An arginine stands out from a helix of the target, offering a positive charge at its tip and a long stem to pack against. Around it lie a second arginine, several glutamates and patches of hydrophobic surface. The target is a bacterial PIN family protein, the putative toxin of a toxin-antitoxin system, and the binder is an antibody Fv.

Target sequence: MIRFVPDTNVLASATIVKGSIPHQIIQAWLRGEAELATSPVLLQELYSVLSRPRIQKYQWMTPEEVAELFRLLTRLAILASGERRVQVIAADPADDFVLSAAVETQAHYIVSGDHHLLEVKAYQGGRIVTPGEFIEILKHRRQEG

Starting design: VH: QVQLQQSRAELARPGASVKMSCKASGYTFKFYAMQWVKQRPGQALEWIGYISPHYGIIKNNQKFKDKATLTADKSSSTAYMQLSSLTSDDSAVYYCAREESLYDYWGQGTTLTVSS VL: DIVLTQSPAILSVTPGDSVSLSCRASQSVSFFLHWYQQRSHESPRLLITYANRLASGIPSRFSGNGSGTDFTLNINSVETEDFGMYFCQQGLGDPLTFGGGTKLEIK

The predicted pose of the binder on its target:
Amino acid sequence: MIRFVPDTNVLASATIVKGSIPHQIIQAWLRGEAELATSPVLLQELYSVLSRPRIQKYQWMTPEEVAELFRLLTRLAILASGERRVQVIAADPADDFVLSAAVETQAHYIVSGDHHLLEVKAYQGGRIVTPGEFIEILKHRRQEG
Amino acid sequence: QVQLQQSRAELARPGASVKMSCKASGYTFKFYAMQWVKQRPGQALEWIGYISPHYGIIKNNQKFKDKATLTADKSSSTAYMQLSSLTSDDSAVYYCAREESLYDYWGQGTTLTVSS
Amino acid sequence: DIVLTQSPAILSVTPGDSVSLSCRASQSVSFFLHWYQQRSHESPRLLITYANRLASGIPSRFSGNGSGTDFTLNINSVETEDFGMYFCQQGLGDPLTFGGGTKLEIK
């Protein structure tokens, strides 16, 4: 089973545009087509982002659907401890939390639109890909079977 | 107003099964997970499991995986829990709770007594 | 399982007193810690969510703080309706677990 760590913006974007690539990735996870991995610090960051009035203003999901998605992440995702620290991206330590979660959970992919992460390309066995690349990887894997 | 109405108290013999209900009203049932919690006198509350009618997802506490079966009927806005192979350790009050802000509305509880 | 240890087990107070109830987790639960009240013969009632967020309809005399392993529920100027049991519950670990409770009683 493919295992991936989405960054916080990928998860938040799933709540903003119905049918977007981030939304499709979340639906694939909920259908059991891939394993989502994260960490307590990443979930805390997501909770903060989802609570911002500017983000809530643009969400296609109702507040109830957003709350349900957050609860599903806390119940169903593979949780890293968040205790491992990596220092790869000096400009944005929050991106290092994504890398830490991927290493701790042995994720195959890190899914992000952030060019700082994408420029790293791969870290300790995890490939860093865009949401568009990741959804294509999932489609290709289904065809191989 | 949100209301969770649980089924009546049960008296059962060891080895039997019981099925409890939790009927929801005052909100859109499918959008909220339903939790089940066990409370024995003098002991900590125990989380039994979670059912999401919207996504059709069930997650059980491993301790209860062979004891409790969770289902939901969206057409009647009712969640169910079946307890099987009853023993005296299953005698407790069982609560359903709606998970919007984590157990923000609770049913009144169903008392189960298993007498040998 | 993550064990939540609540202290004290019993707290005897006079209405108008201010009190603090402790919940300690056996491992970090980040901010995923919630507080419930259960009055005699009633269902539990959510007081605090995510360590410090006051639940809807809960009086401002209740507050919570802490993160990681150490959490506190504060009640300023206890009222007669506040007597009963108080439980903490963690929402991070699998399974979800509750503390053993603190009984707040009149004396």

Every structure and every effect on binding here is a computer prediction, not a measurement. H: and L: mark the binder's heavy and light chains, each numbered sequentially, and target residues have no prefix, so our arginine is R75.

## Trial 1: H:A33F/L:L96D

Does H:A33F/L:L96D help or harm binding? It is predicted to help. In CDR-H1, an alanine with no lasting contact becomes a phenylalanine lying against L72 and R75. In CDR-L3, a leucine resting on R75 becomes an aspartate that forms a salt bridge with it. Covering the arginine and pairing its charge both make chemical sense, though this trial cannot divide the credit. Both mutations are carried forward.

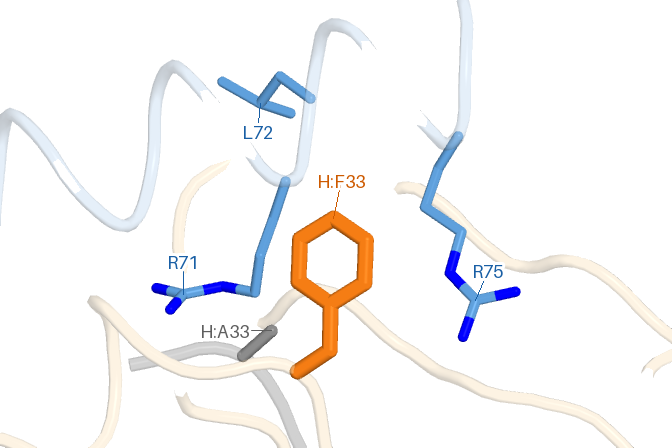
H:A33F beside R71, L72 and R75, with the old side chain gray, the new one orange and target residues blue. The close-ups each come from a single predicted structure, whose polar contacts are dashed; the discussion ignores those that don't recur across predictions.

## Trial 2: H:E99Q

Is H:E99Q affinity-enhancing, affinity-reducing or neutral? Affinity-reducing, by prediction. This CDR-H3 residue keeps its packing and backbone hydrogen bond with R71, but its salt bridge to R75 becomes a hydrogen bond. Glutamine has nearly the shape of glutamate, so the missing charge is the likely cost. The glutamate stays.

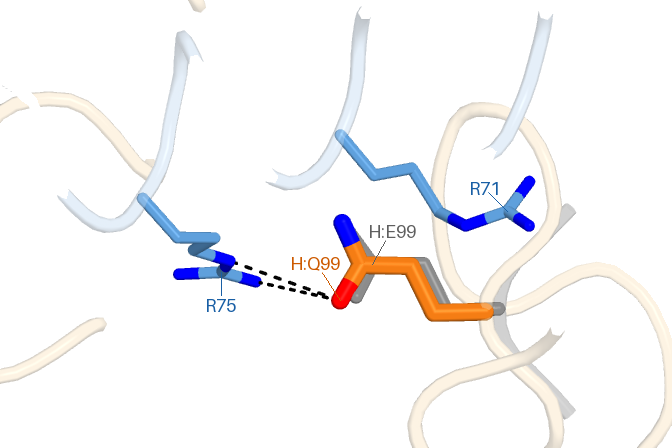
H:E99Q with R71 and R75.

## Trial 3: L:G91Y

Would L:G91Y bind better or worse than the best design so far? Worse, as modelled. The CDR-L3 glycine only grazes R75, whereas tyrosine presses against T74 and R75. Meanwhile L:F31 loses Y47, L:F32 loses T74 and L:Y50 loses F70. The new ring seems to make its contacts at the expense of the other aromatics, and we keep glycine.

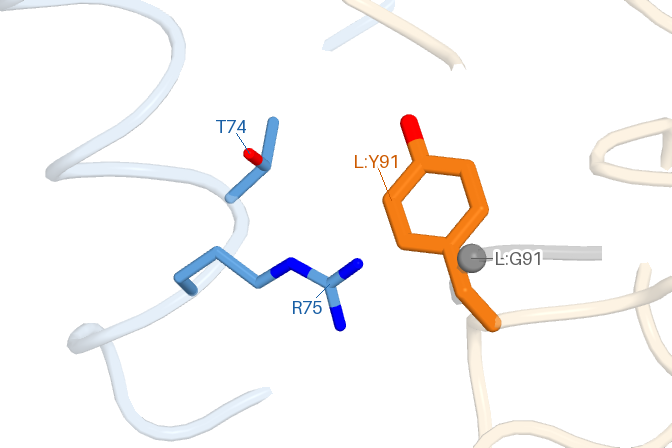
L:G91Y next to T74 and R75.

## Trial 4: L:P95T

Is L:P95T a help or a hindrance to binding? A predicted help. The CDR-L3 proline has no stable contact, while threonine hydrogen-bonds to R75 through its backbone. The backbone of L:G91 now does so too, and light-chain packing grows at P40 and Q44 while receding at F70 and T74. Removing proline's constraint may let the loop settle around the arginine. The threonine is adopted.

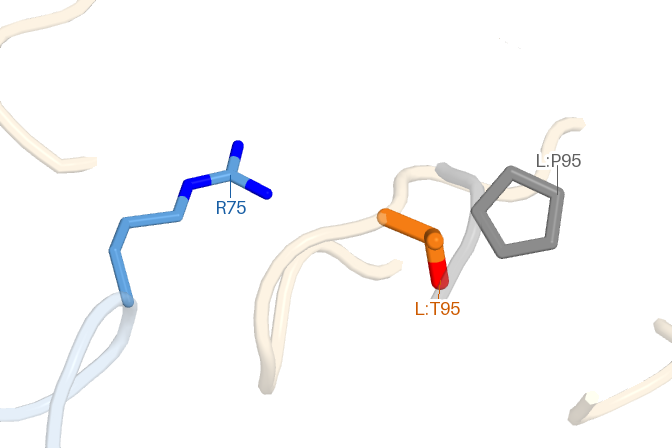
L:P95T alongside R75.

## Trial 5: L:D94S

Does L:D94S raise affinity, lower it or leave it alone? It leaves the computed affinity about the same. The CDR-L3 aspartate hardly reaches R75, and serine makes a backbone-to-backbone hydrogen bond with it. L:F32 trades Q44 for T74, and L:S30 loses P40, so gains and losses may cancel. The mutation is not kept.

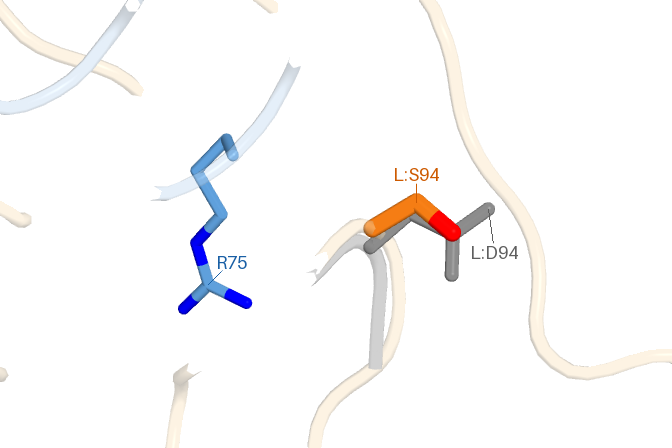
L:D94S near R75.

## Trial 6: L:G91L

Should we expect tighter or weaker binding from L:G91L? The prediction is weaker. Glycine's backbone hydrogen bond to R75 disappears, and leucine merely brushes that residue. Light-chain contacts with L43, Q44 and Y47 also go. As with tyrosine, a side chain here appears to disturb the surrounding fit, so glycine remains.

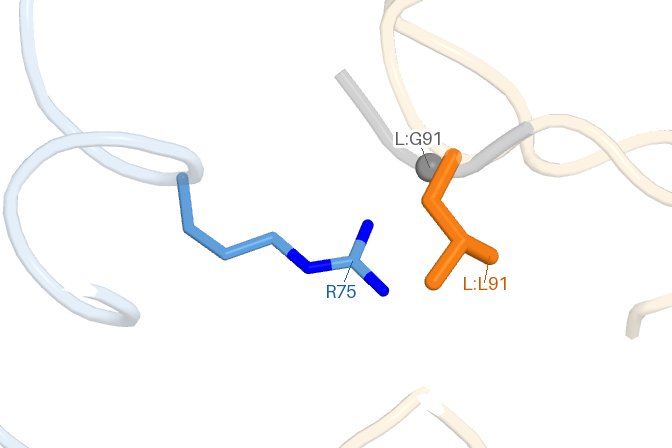
L:G91L beside R75.

## Trial 7: L:R53N

Does L:R53N help or harm? Neither, really, in predicted binding. The CDR-L2 arginine lies against Y47 and hydrogen-bonds to it, while the shorter asparagine holds no regular contact. Those interactions apparently add little in this design. With nothing gained, arginine is retained.

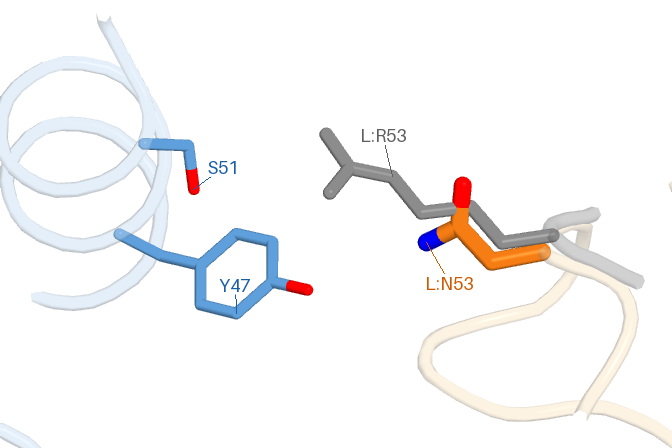
L:R53N with the target's Y47 and S51.

## Trial 8: H:S101G

How would you classify the effect of H:S101G on affinity? It is computed to be enhancing. The CDR-H3 serine only skims F70 and R71, and glycine makes no persistent contact. Elsewhere, L:F32 picks up T74 in place of Q44 and L:Y50 regains F70, while H:F33 and H:E100 lose contacts with R71. A smaller, more flexible residue may let the light-chain rings sit better, although this exchange does not clearly explain the gain. The glycine is carried forward.

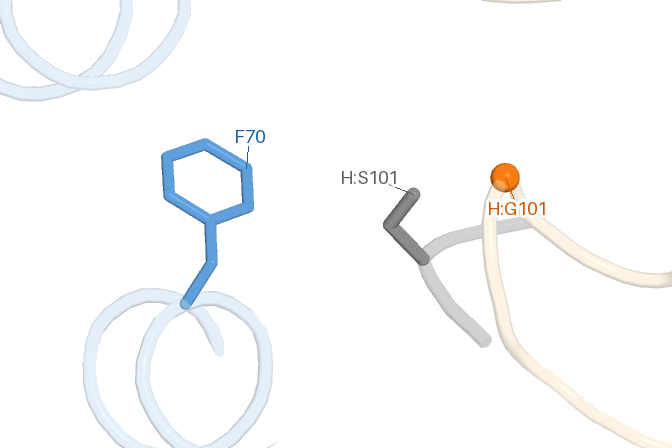
H:S101G near F70.

## Trial 9: L:D96L

Would L:D96L, which restores the starting leucine, bind better or worse than the best design so far? Far worse, the prediction says. Leucine still lies against R75, but the salt bridge is gone, and a regained backbone hydrogen bond from L:G91 does not compensate. Because H:F33 is still present, this trial isolates the value of the aspartate, most likely its charge. We keep it.

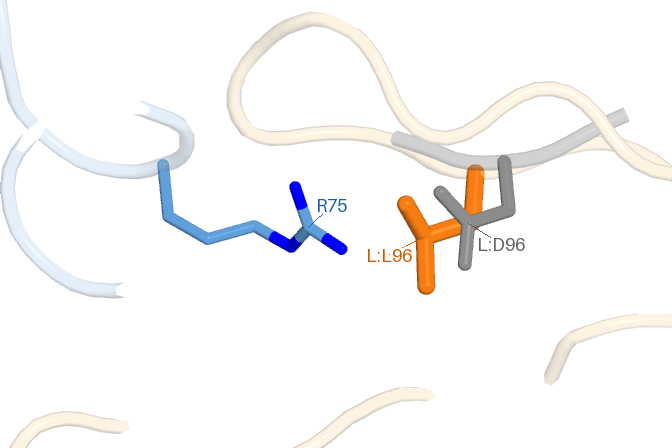
L:D96L next to R75.

## Trial 10: L:R53N/L:D94S

Does the pair L:R53N/L:D94S help or harm binding? It is predicted to harm it. Asparagine gives up the packing against Y47, serine stays as marginal to R75 as aspartate, and L:T95 gains a backbone hydrogen bond to R75. Each mutation is about neutral alone before H:S101G, so either the pairing or the changed background may be responsible. Neither is adopted.

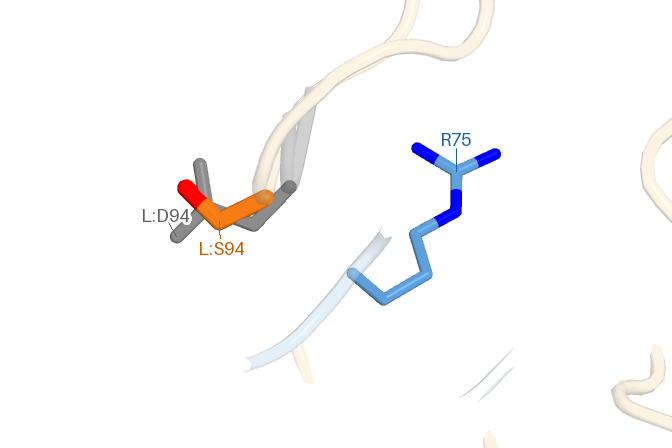
L:D94S, one of the two mutations, with R75.

## Trial 11: H:Y103H

Is H:Y103H enhancing, reducing or neutral for affinity? Reducing, as computed. The CDR-H3 tyrosine makes only glancing contact with R75, and histidine has no settled partner on the target. H:E100 loses A67, while L:G91 gains a backbone hydrogen bond to R75. These contacts explain little, though perhaps the larger ring supports the loop's shape. Tyrosine stays.

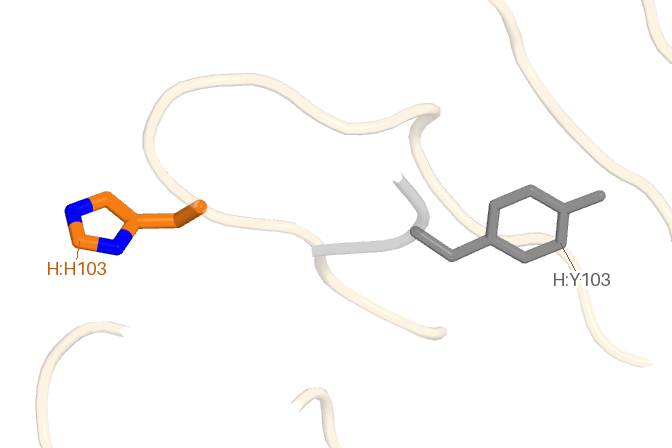
H:Y103H, with the old binder laid onto the new pose and no target residue close enough to draw.

## Trial 12: H:S52H/H:Y55F

Would H:S52H/H:Y55F hold the target better or worse? Far worse, in the model. In CDR-H2, histidine forms a hydrogen bond to E68, which serine scarcely reaches, and phenylalanine preserves tyrosine's packing against the target's L30 and L72. However, H:H54 loses its own hydrogen bond to E68, H:T28 loses one to E64, and H:F31 leaves E65. The new histidine may displace its neighbour, but the missing tyrosine hydroxyl could also matter. Both mutations are dropped.

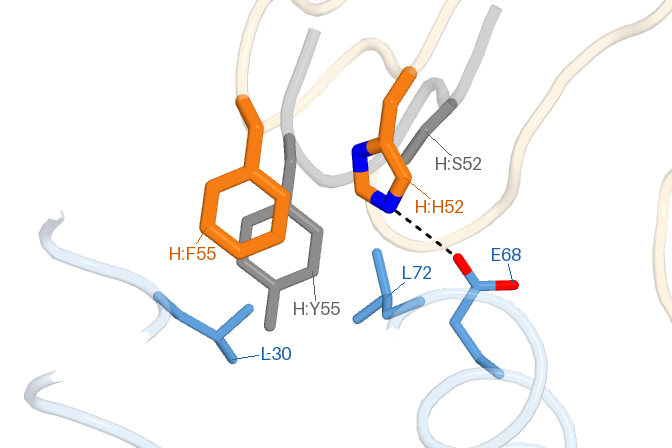
H:S52H/H:Y55F with the target's L30, E68 and L72.

## Trial 13: L:R53N/L:G91V

Does binding benefit or suffer from L:R53N/L:G91V? It is predicted to suffer greatly. Asparagine again lets go of Y47, and valine exchanges glycine's faint contacts with T74 and R75 for an equally faint one with R71. Crowding at L:G91 would fit the tyrosine and leucine results, though valine cannot take the blame alone. The best design so far is unchanged.

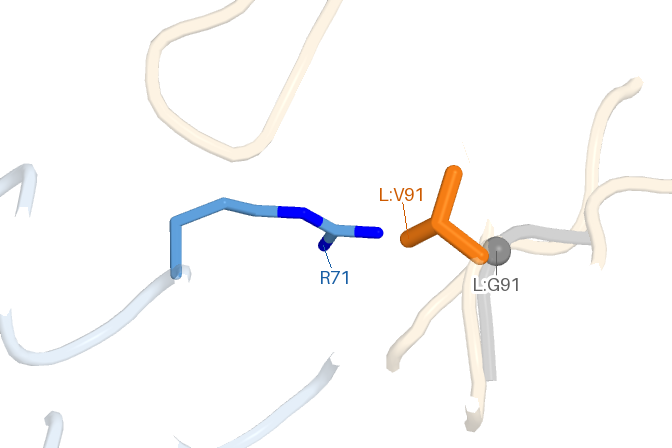
L:G91V, one of the two mutations, near R71.

## Trial 14: H:Y32V/H:E99Q

Where does H:Y32V/H:E99Q fall: enhancing, reducing or neutral? It sharply reduces predicted affinity. The CDR-H1 tyrosine rests on E64 and hydrogen-bonds to it, while valine does neither and just grazes R71. Glutamine keeps the packing against R71 and adds a hydrogen bond there, but forfeits the salt bridge to R75. H:E99Q is unfavorable alone in an earlier design, and losing the tyrosine's hold on E64 plausibly adds to the cost. Both are set aside.

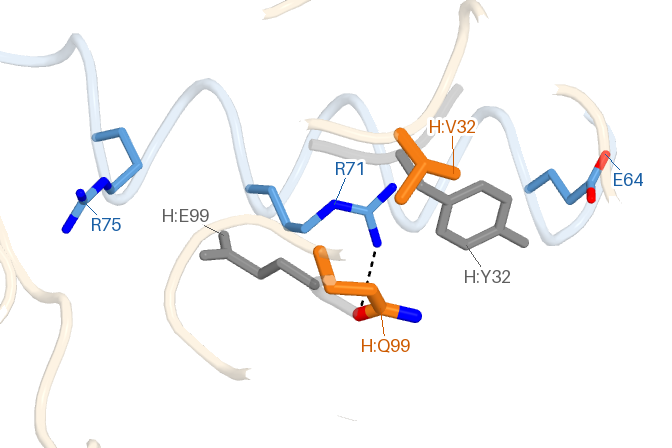
H:Y32V/H:E99Q with E64, R71 and R75.

## Trial 15: L:D94S

With H:S101G in place, would L:D94S alone bind better or worse? Neither; expected binding is about the same. Aspartate and serine both sit at the fringe of R75, and H:F33 gains contact with R71. This suggests that the loss in trial 10 involves L:R53N, alone or through the pairing. Aspartate remains.

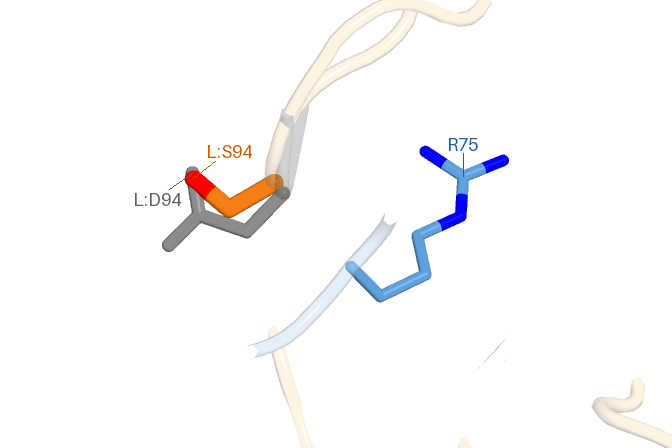
L:D94S beside R75.

## Trial 16: L:V29I

Does L:V29I help or harm? Predicted binding hardly moves. Neither valine nor isoleucine at this CDR-L1 position keeps contact with the target, so the extra carbon seems to be tolerated without contributing. Valine is kept.

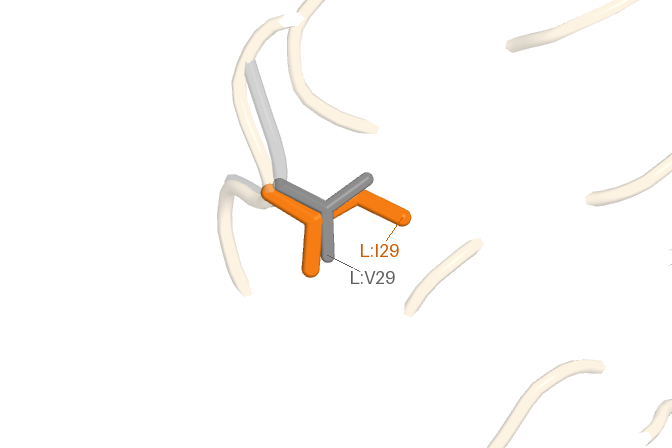
L:V29I, with no target residue close enough to draw.

## What does this target want?

The best design overall comes from trial 8 and carries H:A33F/H:S101G/L:P95T/L:L96D. It is predicted to bind far better than the start, with a confidently modelled interface.

Final design: VH: QVQLQQSRAELARPGASVKMSCKASGYTFKFYFMQWVKQRPGQALEWIGYISPHYGIIKNNQKFKDKATLTADKSSSTAYMQLSSLTSDDSAVYYCAREEGLYDYWGQGTTLTVSS VL: DIVLTQSPAILSVTPGDSVSLSCRASQSVSFFLHWYQQRSHESPRLLITYANRLASGIPSRFSGNGSGTDFTLNINSVETEDFGMYFCQQGLGDTDTFGGGTKLEIK

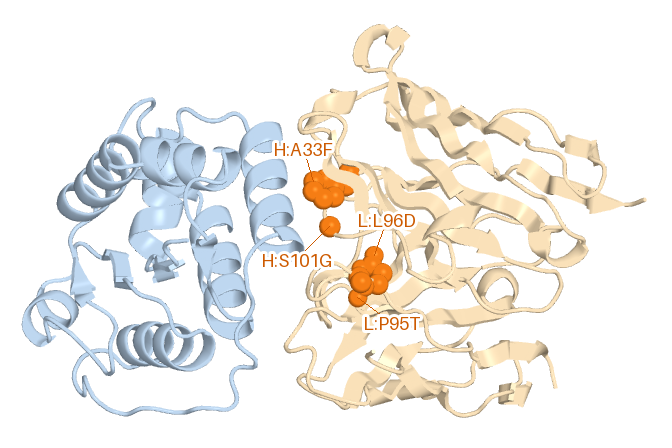
The whole final complex, with the target pale blue, the binder pale orange and side chains that differ from the start as orange spheres.

Above all, the predictions favor acidic side chains placed to pair with R75, at L:D96 and H:E99. Placement seems essential, since the nearby charge of L:D94 is dispensable on its own. The rings of H:F33 and H:Y50 pack against the same arginine, and the CDR-L3 backbone hydrogen-bonds to it through L:G93. In the surrounding loops, the predictions prefer glycine at L:G91 and H:G101, threonine over proline at L:T95, and tyrosine over histidine at H:Y103.

The favored design meets E64 and E68 with hydrogen-bonding side chains at H:T28, H:Y32 and H:H54. It covers L72 and L76 with H:F33, H:Y55 and H:I57, and the surface around P40, L43, Y47 and F70 with the aromatic and aliphatic L:F31, L:F32, L:Y50 and L:L92, although none of these is tested alone.

The predictions argue against neutralising either salt-bridge partner of R75, adding bulk at L:G91, or gaining one new contact at the cost of several established ones.